The target was an oxidoreductase from Paenibacillus, and the sequence used may be only one domain of it. The binder was a minibinder of 64 residues. Every structure below, and every verdict on binding, was computed from how favorable the modeled interface looked; nothing was measured.

Target sequence: MKNQRDGSNQISSILEYCEKKEDLLHRRLSVIINELWDVPGVRTELLTEIEDLYISKGAIYCSVAYEHGIKEGARNSKKSC
Starting design: MSEEAVEALRRIMDRILERLERMFEKYAEKAGEAIAYFYAEVLEVIKENVKSELMSIIERLLNS

The two are predicted to dock like this:
Amino acid sequence: MKNQRDGSNQISSILEYCEKKEDLLHRRLSVIINELWDVPGVRTELLTEIEDLYISKGAIYCSVAYEHGIKEGARNSKKSC
Amino acid sequence: MSEEAVEALRRIMDRILERLERMFEKYAEKAGEAIAYFYAEVLEVIKENVKSELMSIIERLLNS
Repeated sequence: MKNQRDGSNQISSILEYCEKKEDLLHRRLSVIINELWDVPGVRTELLTEIEDLYISKGAIYCSVAYEHGIKEGARNSKKSC
Repeated sequence: MSEEAVEALRRIMDRILERLERMFEKYAEKAGEAIAYFYAEVLEVIKENVKSELMSIIERLLNS
């Protein structure tokens, strides 16, 4: 009744947490993308801001994955060390 | 007009994906092999999100 695959459930939990943490970045991306639709031509400042926001989202996900991996490593080491 | 915007979006998409891969690669090297699979799974989700969202914009430009 408790035969869950720990790795899969942990990954889903990490991703869900990251999505909630990045909500403000997602909203700002939506605003900038809408401005892209309203402005004729190619606007370098909007493209640069889009890139910067996606990199910021990646940094959040990367940081959360690192912290979670450290916690899992500590739990496993407690058993071995 | 639309062609220029599509090319610019493709360029930043490729750059974003490459930068994310390098960022995760650095963390994976520090974290060690035991937890590298967390990084690979999370990286794939981010790459798919970036790709899906930017390709949706590109598709709209190609149809406009």

In the starting model, two binder helices lay against a largely helical face of the target. On helix 1, Leu9 and Ile12 met the target's Leu36, Leu47 and Ile50, while Arg15 and Arg19 formed salt bridges with its Glu51. Farther along, Met23, Phe24 and Tyr27 covered the target's Ala59, Tyr61, Cys62 and Tyr66. On helix 2, Phe38 and Val42 faced a greasy patch that included target residues Ile11, Ile14, Leu15, Tyr61 and Ala65, and Ile57, Arg60 and Leu61 lay against its Trp37. Each step altered the parent sequence, meaning the best-predicted design up to that point, and a variant replaced it only if its prediction improved.

The first step made three changes to the starting design: glutamate 4 to tyrosine and methionine 23 to phenylalanine on helix 1, and glutamate 53 to proline on helix 2. The variant was a far poorer predicted binder, and the parent sequence stood. Glu4 had only grazed the target's Val42, but Met23 had covered Ala59 and Cys62, and Glu53 had hydrogen-bonded to Tyr54. The model gave no dependable placement for the variant, so its own contacts cannot be read. Proline tends to disrupt a helix, which may have contributed, though the three changes were never separated.

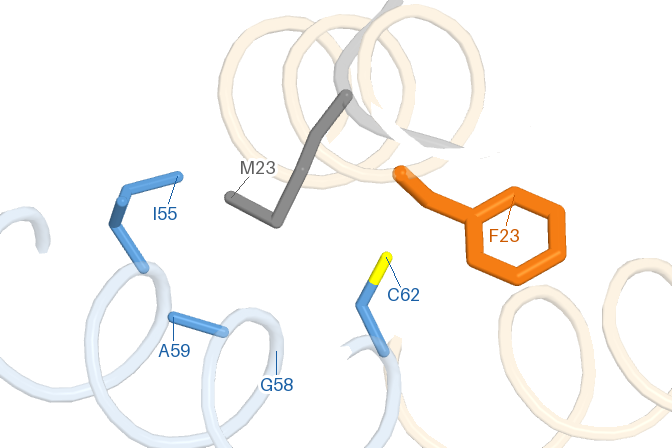
Methionine 23 to phenylalanine, laid onto the earlier design's pose, with the old side chain in gray, the new one in orange and target residues Ile55, Gly58, Ala59 and Cys62 in blue. Only one of the repeated predictions is pictured each time, with dashes for its possible hydrogen bonds; a bond that most other predictions lack is treated as absent in the text.

The next step was a single change in the middle of helix 2, valine 42 to leucine. This was a better predicted binder than its parent, and leucine was carried forward. The valine had packed against the target's Leu15, Tyr61 and Ala65; the leucine touched the same three only lightly, and Ile11 as well. Contacts from Leu20 to Gly58, Phe24 to Tyr61 and Val45 to Leu15 disappeared. The contacts therefore do not account for the gain, although a larger greasy side chain would be expected to suit so oily a patch.

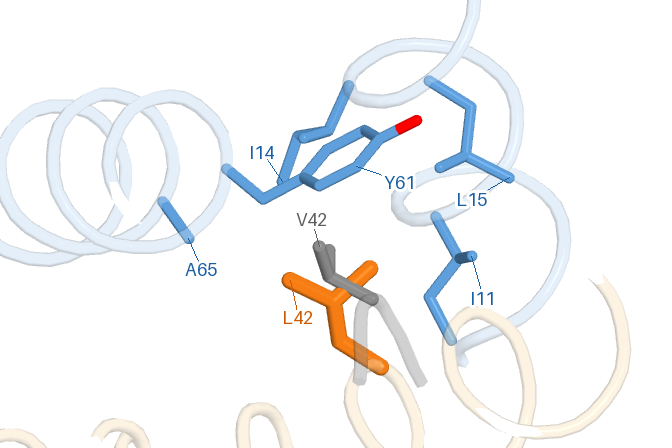
Valine 42 to leucine, shown with target residues Ile11, Ile14, Leu15, Tyr61 and Ala65.

Three changes on helix 1 followed together: arginine 15 to lysine, leucine 20 to asparagine and phenylalanine 24 to isoleucine. The result was a far poorer predicted binder, so the parent sequence was kept. In it, Arg15 paired with the target's Glu51, Leu20 rested on Ile55 and Phe24 on Cys62. The variant could not be positioned reliably. Polar asparagine facing Ile55 is a plausible cost, but the blame cannot be divided among the three.

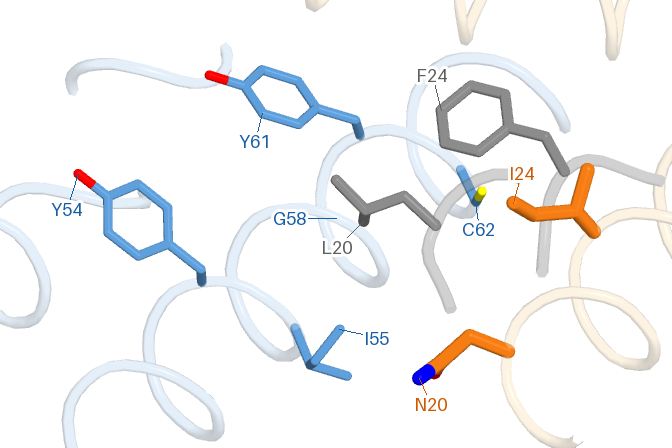
Leucine 20 to asparagine and phenylalanine 24 to isoleucine, laid onto the earlier design's pose, with target residues Tyr54, Ile55, Gly58, Tyr61 and Cys62.

Phenylalanine 38 to isoleucine, near the start of helix 2, came next. It gave a better predicted binder and became part of the parent sequence. The phenylalanine had packed on the target's Gln10, Ile11 and Ile14, whereas the isoleucine kept only Ile11. Elsewhere, Phe24 gained Gly58 and Tyr61, and Tyr37 gained a hydrogen bond to Gln10, while Tyr39 lost Tyr66. The smaller side chain may have let neighboring residues settle better against the target.

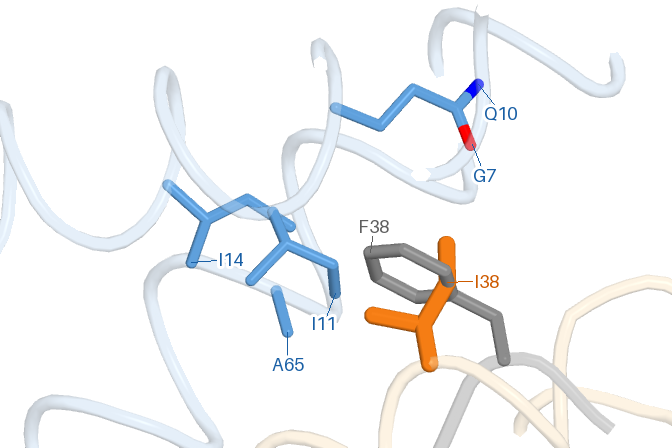
Phenylalanine 38 to isoleucine, shown with target residues Gly7, Gln10, Ile11, Ile14 and Ala65.

The following step combined leucine 9 to glutamine and arginine 19 to leucine on helix 1 with leucine 42 back to valine on helix 2. Far poorer than the parent sequence as a predicted binder, the variant was dropped. Leu9 had packed on the target's Leu47, Arg19 had bridged Glu51 and lain on Ile55, and Leu42 had covered Ile11, Ile14, Leu15 and Tyr61. No trustworthy pose replaced these contacts. Losing the positive charge opposite Glu51 may have hurt, but its share cannot be isolated.

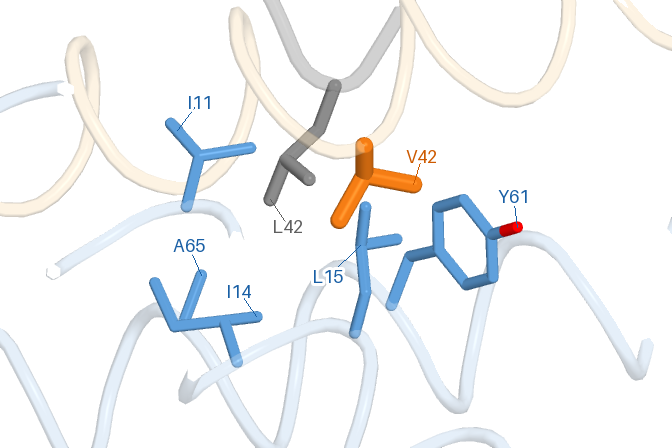
Leucine 42 to valine, laid onto the earlier design's pose, with target residues Ile11, Ile14, Leu15, Tyr61 and Ala65.

Position 42 was then tested alone, leucine 42 to alanine. This too was a far poorer predicted binder, and leucine stayed. Where the leucine had packed on the target's Ile11, Ile14, Leu15 and Tyr61, the alanine made only slight contact with Tyr61. Ile38 gained Ala65, but Tyr37 lost its hydrogen bond to Gln10. Alanine is probably too small to fill the space.

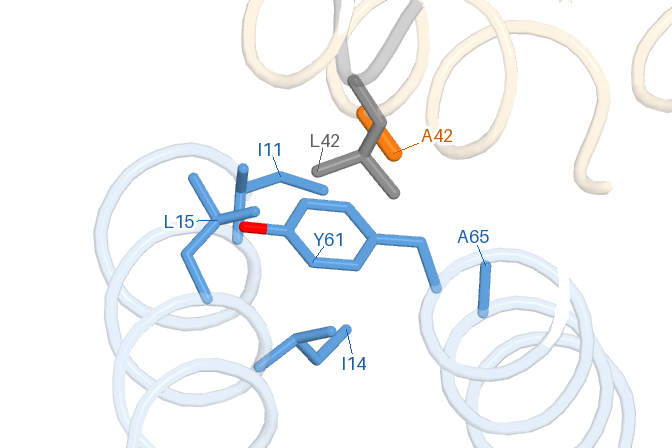
Leucine 42 to alanine, shown with target residues Ile11, Ile14, Leu15, Tyr61 and Ala65.

On helix 1, methionine 23 to valine was the next change, again made singly. The prediction was for a far poorer binder, and methionine was retained. It had packed on the target's Gly58, Ala59 and Cys62; with valine, the model no longer settled on a credible arrangement. The shorter side chain may not reach this surface well enough.

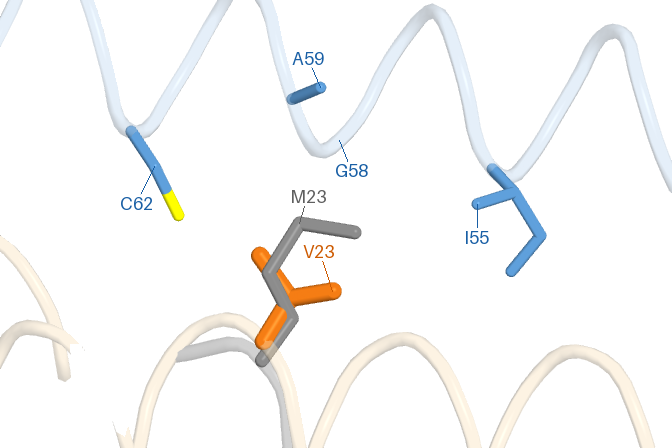
Methionine 23 to valine, laid onto the earlier design's pose, with target residues Ile55, Gly58, Ala59 and Cys62.

Three changes then came together: tyrosine 27 to tryptophan on helix 1, and tyrosine 39 to isoleucine and arginine 60 to phenylalanine on helix 2. They made a far poorer predicted binder, leaving the parent sequence in place. Tyr27 had packed on the target's Cys62; Tyr39 had covered Cys62 and Ala65 and hydrogen-bonded to the backbone of Tyr66; Arg60 had lain on Trp37. With the variant's position uncertain, the contacts do not show which change mattered most.

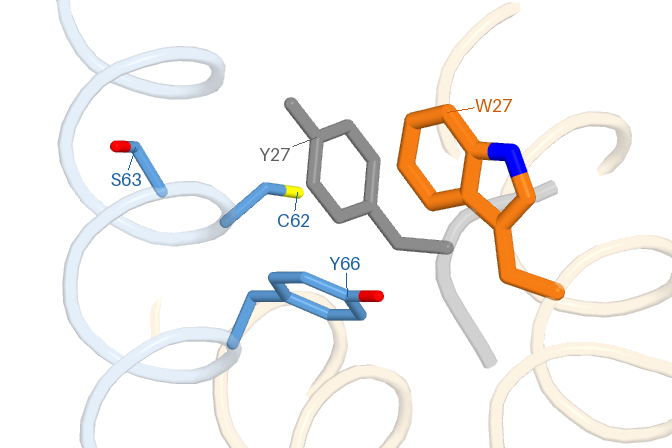
Tyrosine 27 to tryptophan, laid onto the earlier design's pose, with target residues Cys62, Ser63 and Tyr66.

Phenylalanine 24 to tyrosine, on helix 1, added just a hydroxyl group. Even so, the variant was a far poorer predicted binder and was not adopted. The phenylalanine had packed on the target's Gly58, Tyr61 and Cys62; the tyrosine gained a hydrogen bond to the backbone of Gly58 but lost Tyr61. Tyr39 gained Tyr66 and Ile57 gained Trp37, while Met23 lost Gly58. The polar group may cost more in this greasy setting than its hydrogen bond returned.

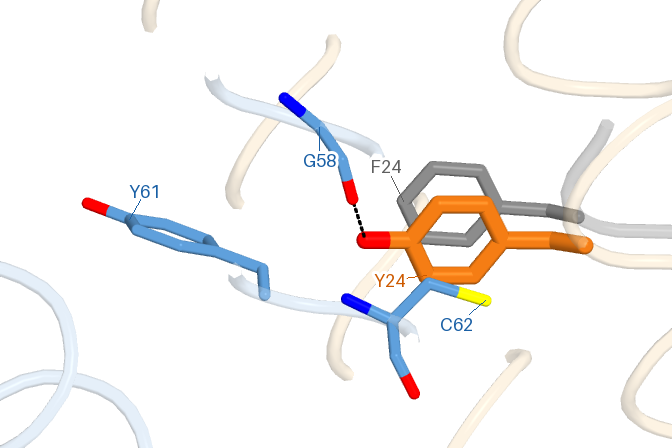
Phenylalanine 24 to tyrosine, shown with target residues Gly58, Tyr61 and Cys62.

Next, alanine 5 to aspartate on helix 1 was joined by isoleucine 35 to methionine and tyrosine 39 to phenylalanine on helix 2. Together they produced a better predicted binder, and all three were carried forward. Ala5 had only brushed the target's Val42; Asp5 packed on Gly41 and Val42 and hydrogen-bonded to the backbone of Val42. Met35 stayed on Gly69, as isoleucine had. Phe39 gave up the hydrogen bond to Tyr66 but packed on that residue, Cys62 and Ala65. The new polar contact of Asp5 is a likely contributor, though no variant isolated it.

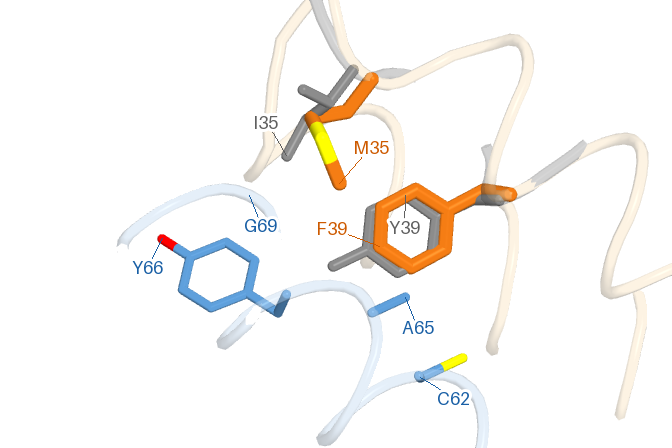
Tyrosine 39 to phenylalanine and isoleucine 35 to methionine, shown with target residues Cys62, Ala65, Tyr66 and Gly69.

Tyrosine 27 to tryptophan returned in the following step, alongside asparagine 49 to glutamate and arginine 60 to lysine on helix 2. As a predicted binder the variant was far poorer, and the parent sequence remained. Tyr27 had packed on the target's Cys62 and Tyr66, Asn49 had hydrogen-bonded to Lys57, and Arg60 had lain on Trp37. Glutamate near Lys57 would not obviously be unfavorable, and with no firm pose to inspect, the cause stays open.

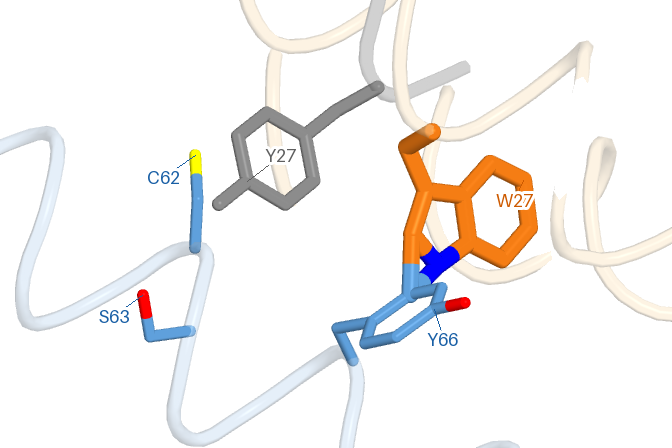
Tyrosine 27 to tryptophan, shown with target residues Cys62, Ser63 and Tyr66.

Another triple step changed leucine 20 to glutamine and alanine 31 to arginine on helix 1, and leucine 42 to valine on helix 2. It yielded a far poorer predicted binder and was set aside. Leu20 had rested on the target's Ile55, Ala31 on Tyr66, and Leu42 on Ile11, Ile14, Leu15 and Tyr61. The model was unsure where the variant sat. Placing polar glutamine against Ile55 may have been one cost among several.

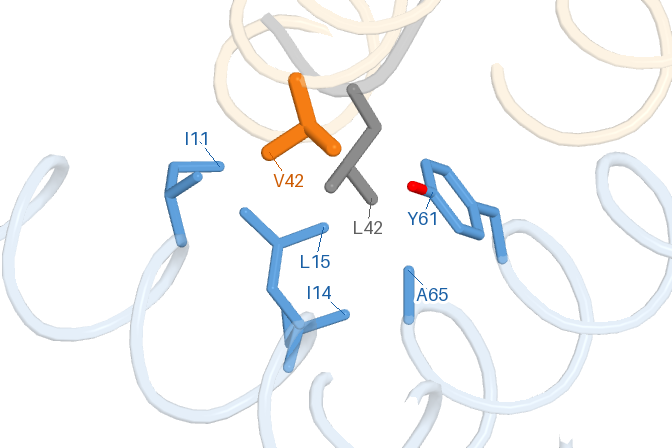
Leucine 42 to valine, laid onto the earlier design's pose, with target residues Ile11, Ile14, Leu15, Tyr61 and Ala65.

Isoleucine 12 to leucine, on helix 1, exchanged one greasy side chain for another of equal size. The variant was a poorer predicted binder, and isoleucine was kept. Leucine held the target's Leu47 and added Ile50 and Glu51, yet on helix 2 Val45 lost Tyr61 and Leu54 lost Tyr54. Those distant losses may have outweighed the local gain.

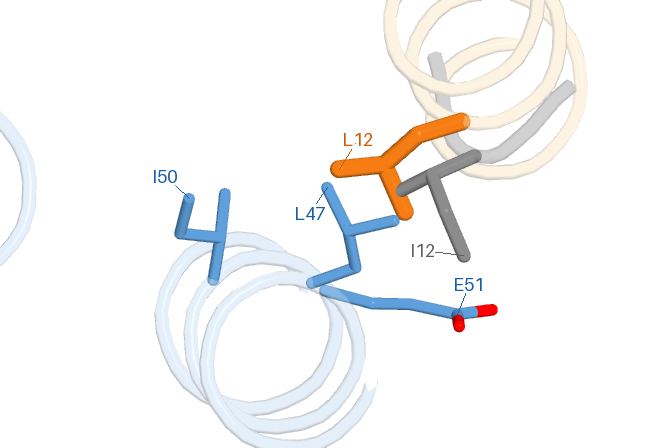
Isoleucine 12 to leucine, shown with target residues Leu47, Ile50 and Glu51.

Tyrosine 27 to tryptophan was now made by itself. It was a far poorer predicted binder, so tyrosine held its place. The tyrosine had packed on the target's Cys62 and Tyr66, and the model found no convincing position for the tryptophan variant. The bulkier ring system may simply be too large here.

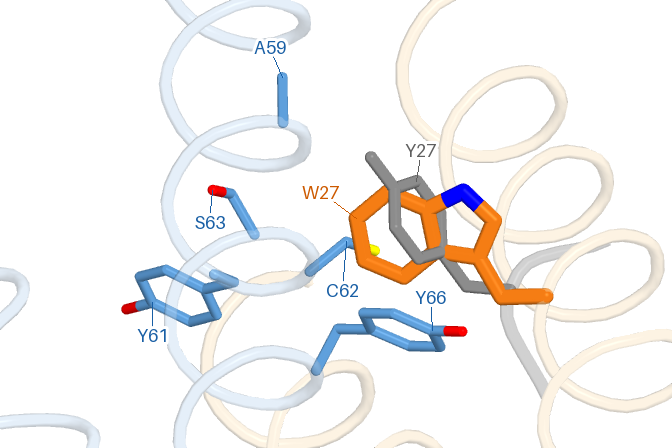
Tyrosine 27 to tryptophan, laid onto the earlier design's pose, with target residues Ala59, Tyr61, Cys62, Ser63 and Tyr66.

Tryptophan was also tried nearby, as phenylalanine 24 to tryptophan. This was a poorer predicted binder, and the parent sequence was unchanged. Both side chains packed on the target's Gly58, Tyr61 and Cys62, but Val45 on helix 2 lost Tyr61. The extra bulk may have disturbed the neighboring packing.

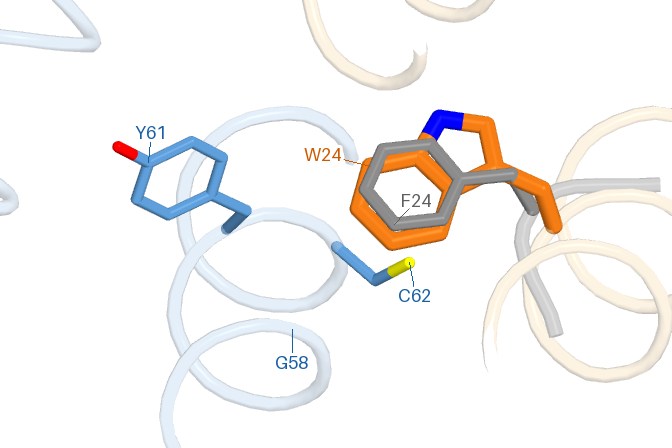
Phenylalanine 24 to tryptophan, shown with target residues Gly58, Tyr61 and Cys62.

At the charged part of helix 1, arginine 15 to tyrosine was the next change. A far poorer predicted binder resulted, and arginine was retained. Its salt bridge with the target's Glu51 vanished, leaving tyrosine in faint contact with that residue, and Leu42 lost Ile11. An uncharged side chain cannot replace the attraction to glutamate, which probably explains much of the drop.

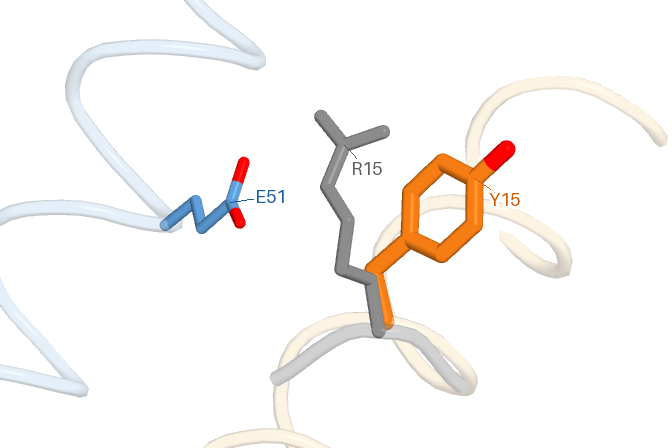
Arginine 15 to tyrosine, shown with target residue Glu51.

The last step changed leucine 9 to phenylalanine, near the start of helix 1. It was a far poorer predicted binder and was not carried forward. Leu9 had packed on the target's Leu47; the phenylalanine variant had no well-defined pose. The larger aromatic ring may not fit.

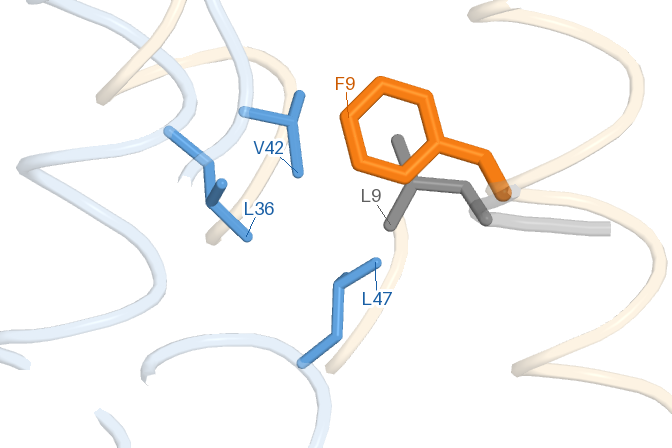
Leucine 9 to phenylalanine, laid onto the earlier design's pose, with target residues Leu36, Val42 and Leu47.

The best design was therefore the parent sequence left by the step that introduced Asp5, Met35 and Phe39, which also carried Leu42 and Ile38. It was a far better predicted binder than the starting design.

Final design: MSEEDVEALRRIMDRILERLERMFEKYAEKAGEAMAYIFAELLEVIKENVKSELMSIIERLLNS

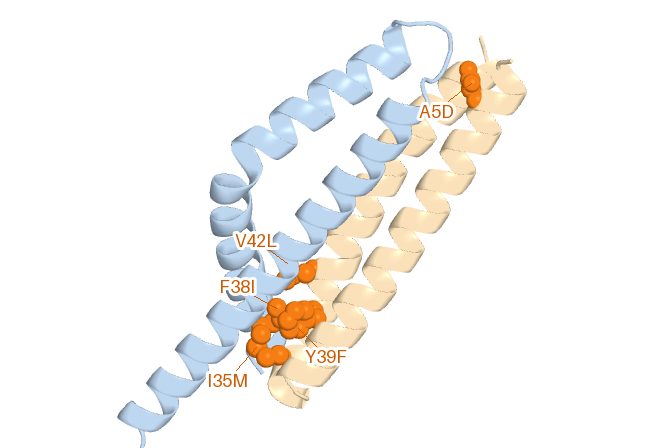
The whole final complex, with the target in pale blue, the binder in pale orange and the side chains that differ from the starting design as orange spheres.

The predictions favor a binder that lays two helices on this target, with a greasy core and a few well-placed polar contacts. On helix 1, they favor leucine at position 9 and isoleucine at 12, both against the target's Leu47; phenylalanine at 9 and leucine at 12 each fared worse alone. Position 15 calls for a positive charge facing Glu51, and arginine is the supported choice, since lysine was tried only among other changes. Arg19 makes a second salt bridge there, but its value was not isolated. Methionine suits position 23 better than valine. Position 24 favors phenylalanine, with neither an added hydroxyl nor the bulk of tryptophan, and position 27 favors tyrosine over tryptophan.

On helix 2, leucine at 42 is best supported: it improved on valine and far surpassed alanine against Ile11, Ile14, Leu15 and Tyr61. Isoleucine at 38 was preferred to phenylalanine. Asp5, Met35 and Phe39 were favored as a group, so their separate merits remain unknown. Polar replacements for Leu9 and Leu20, and the changes at Ala31, Asn49, Glu53 and Arg60, appeared only in failed combinations; caution there is sensible, but not proven necessary.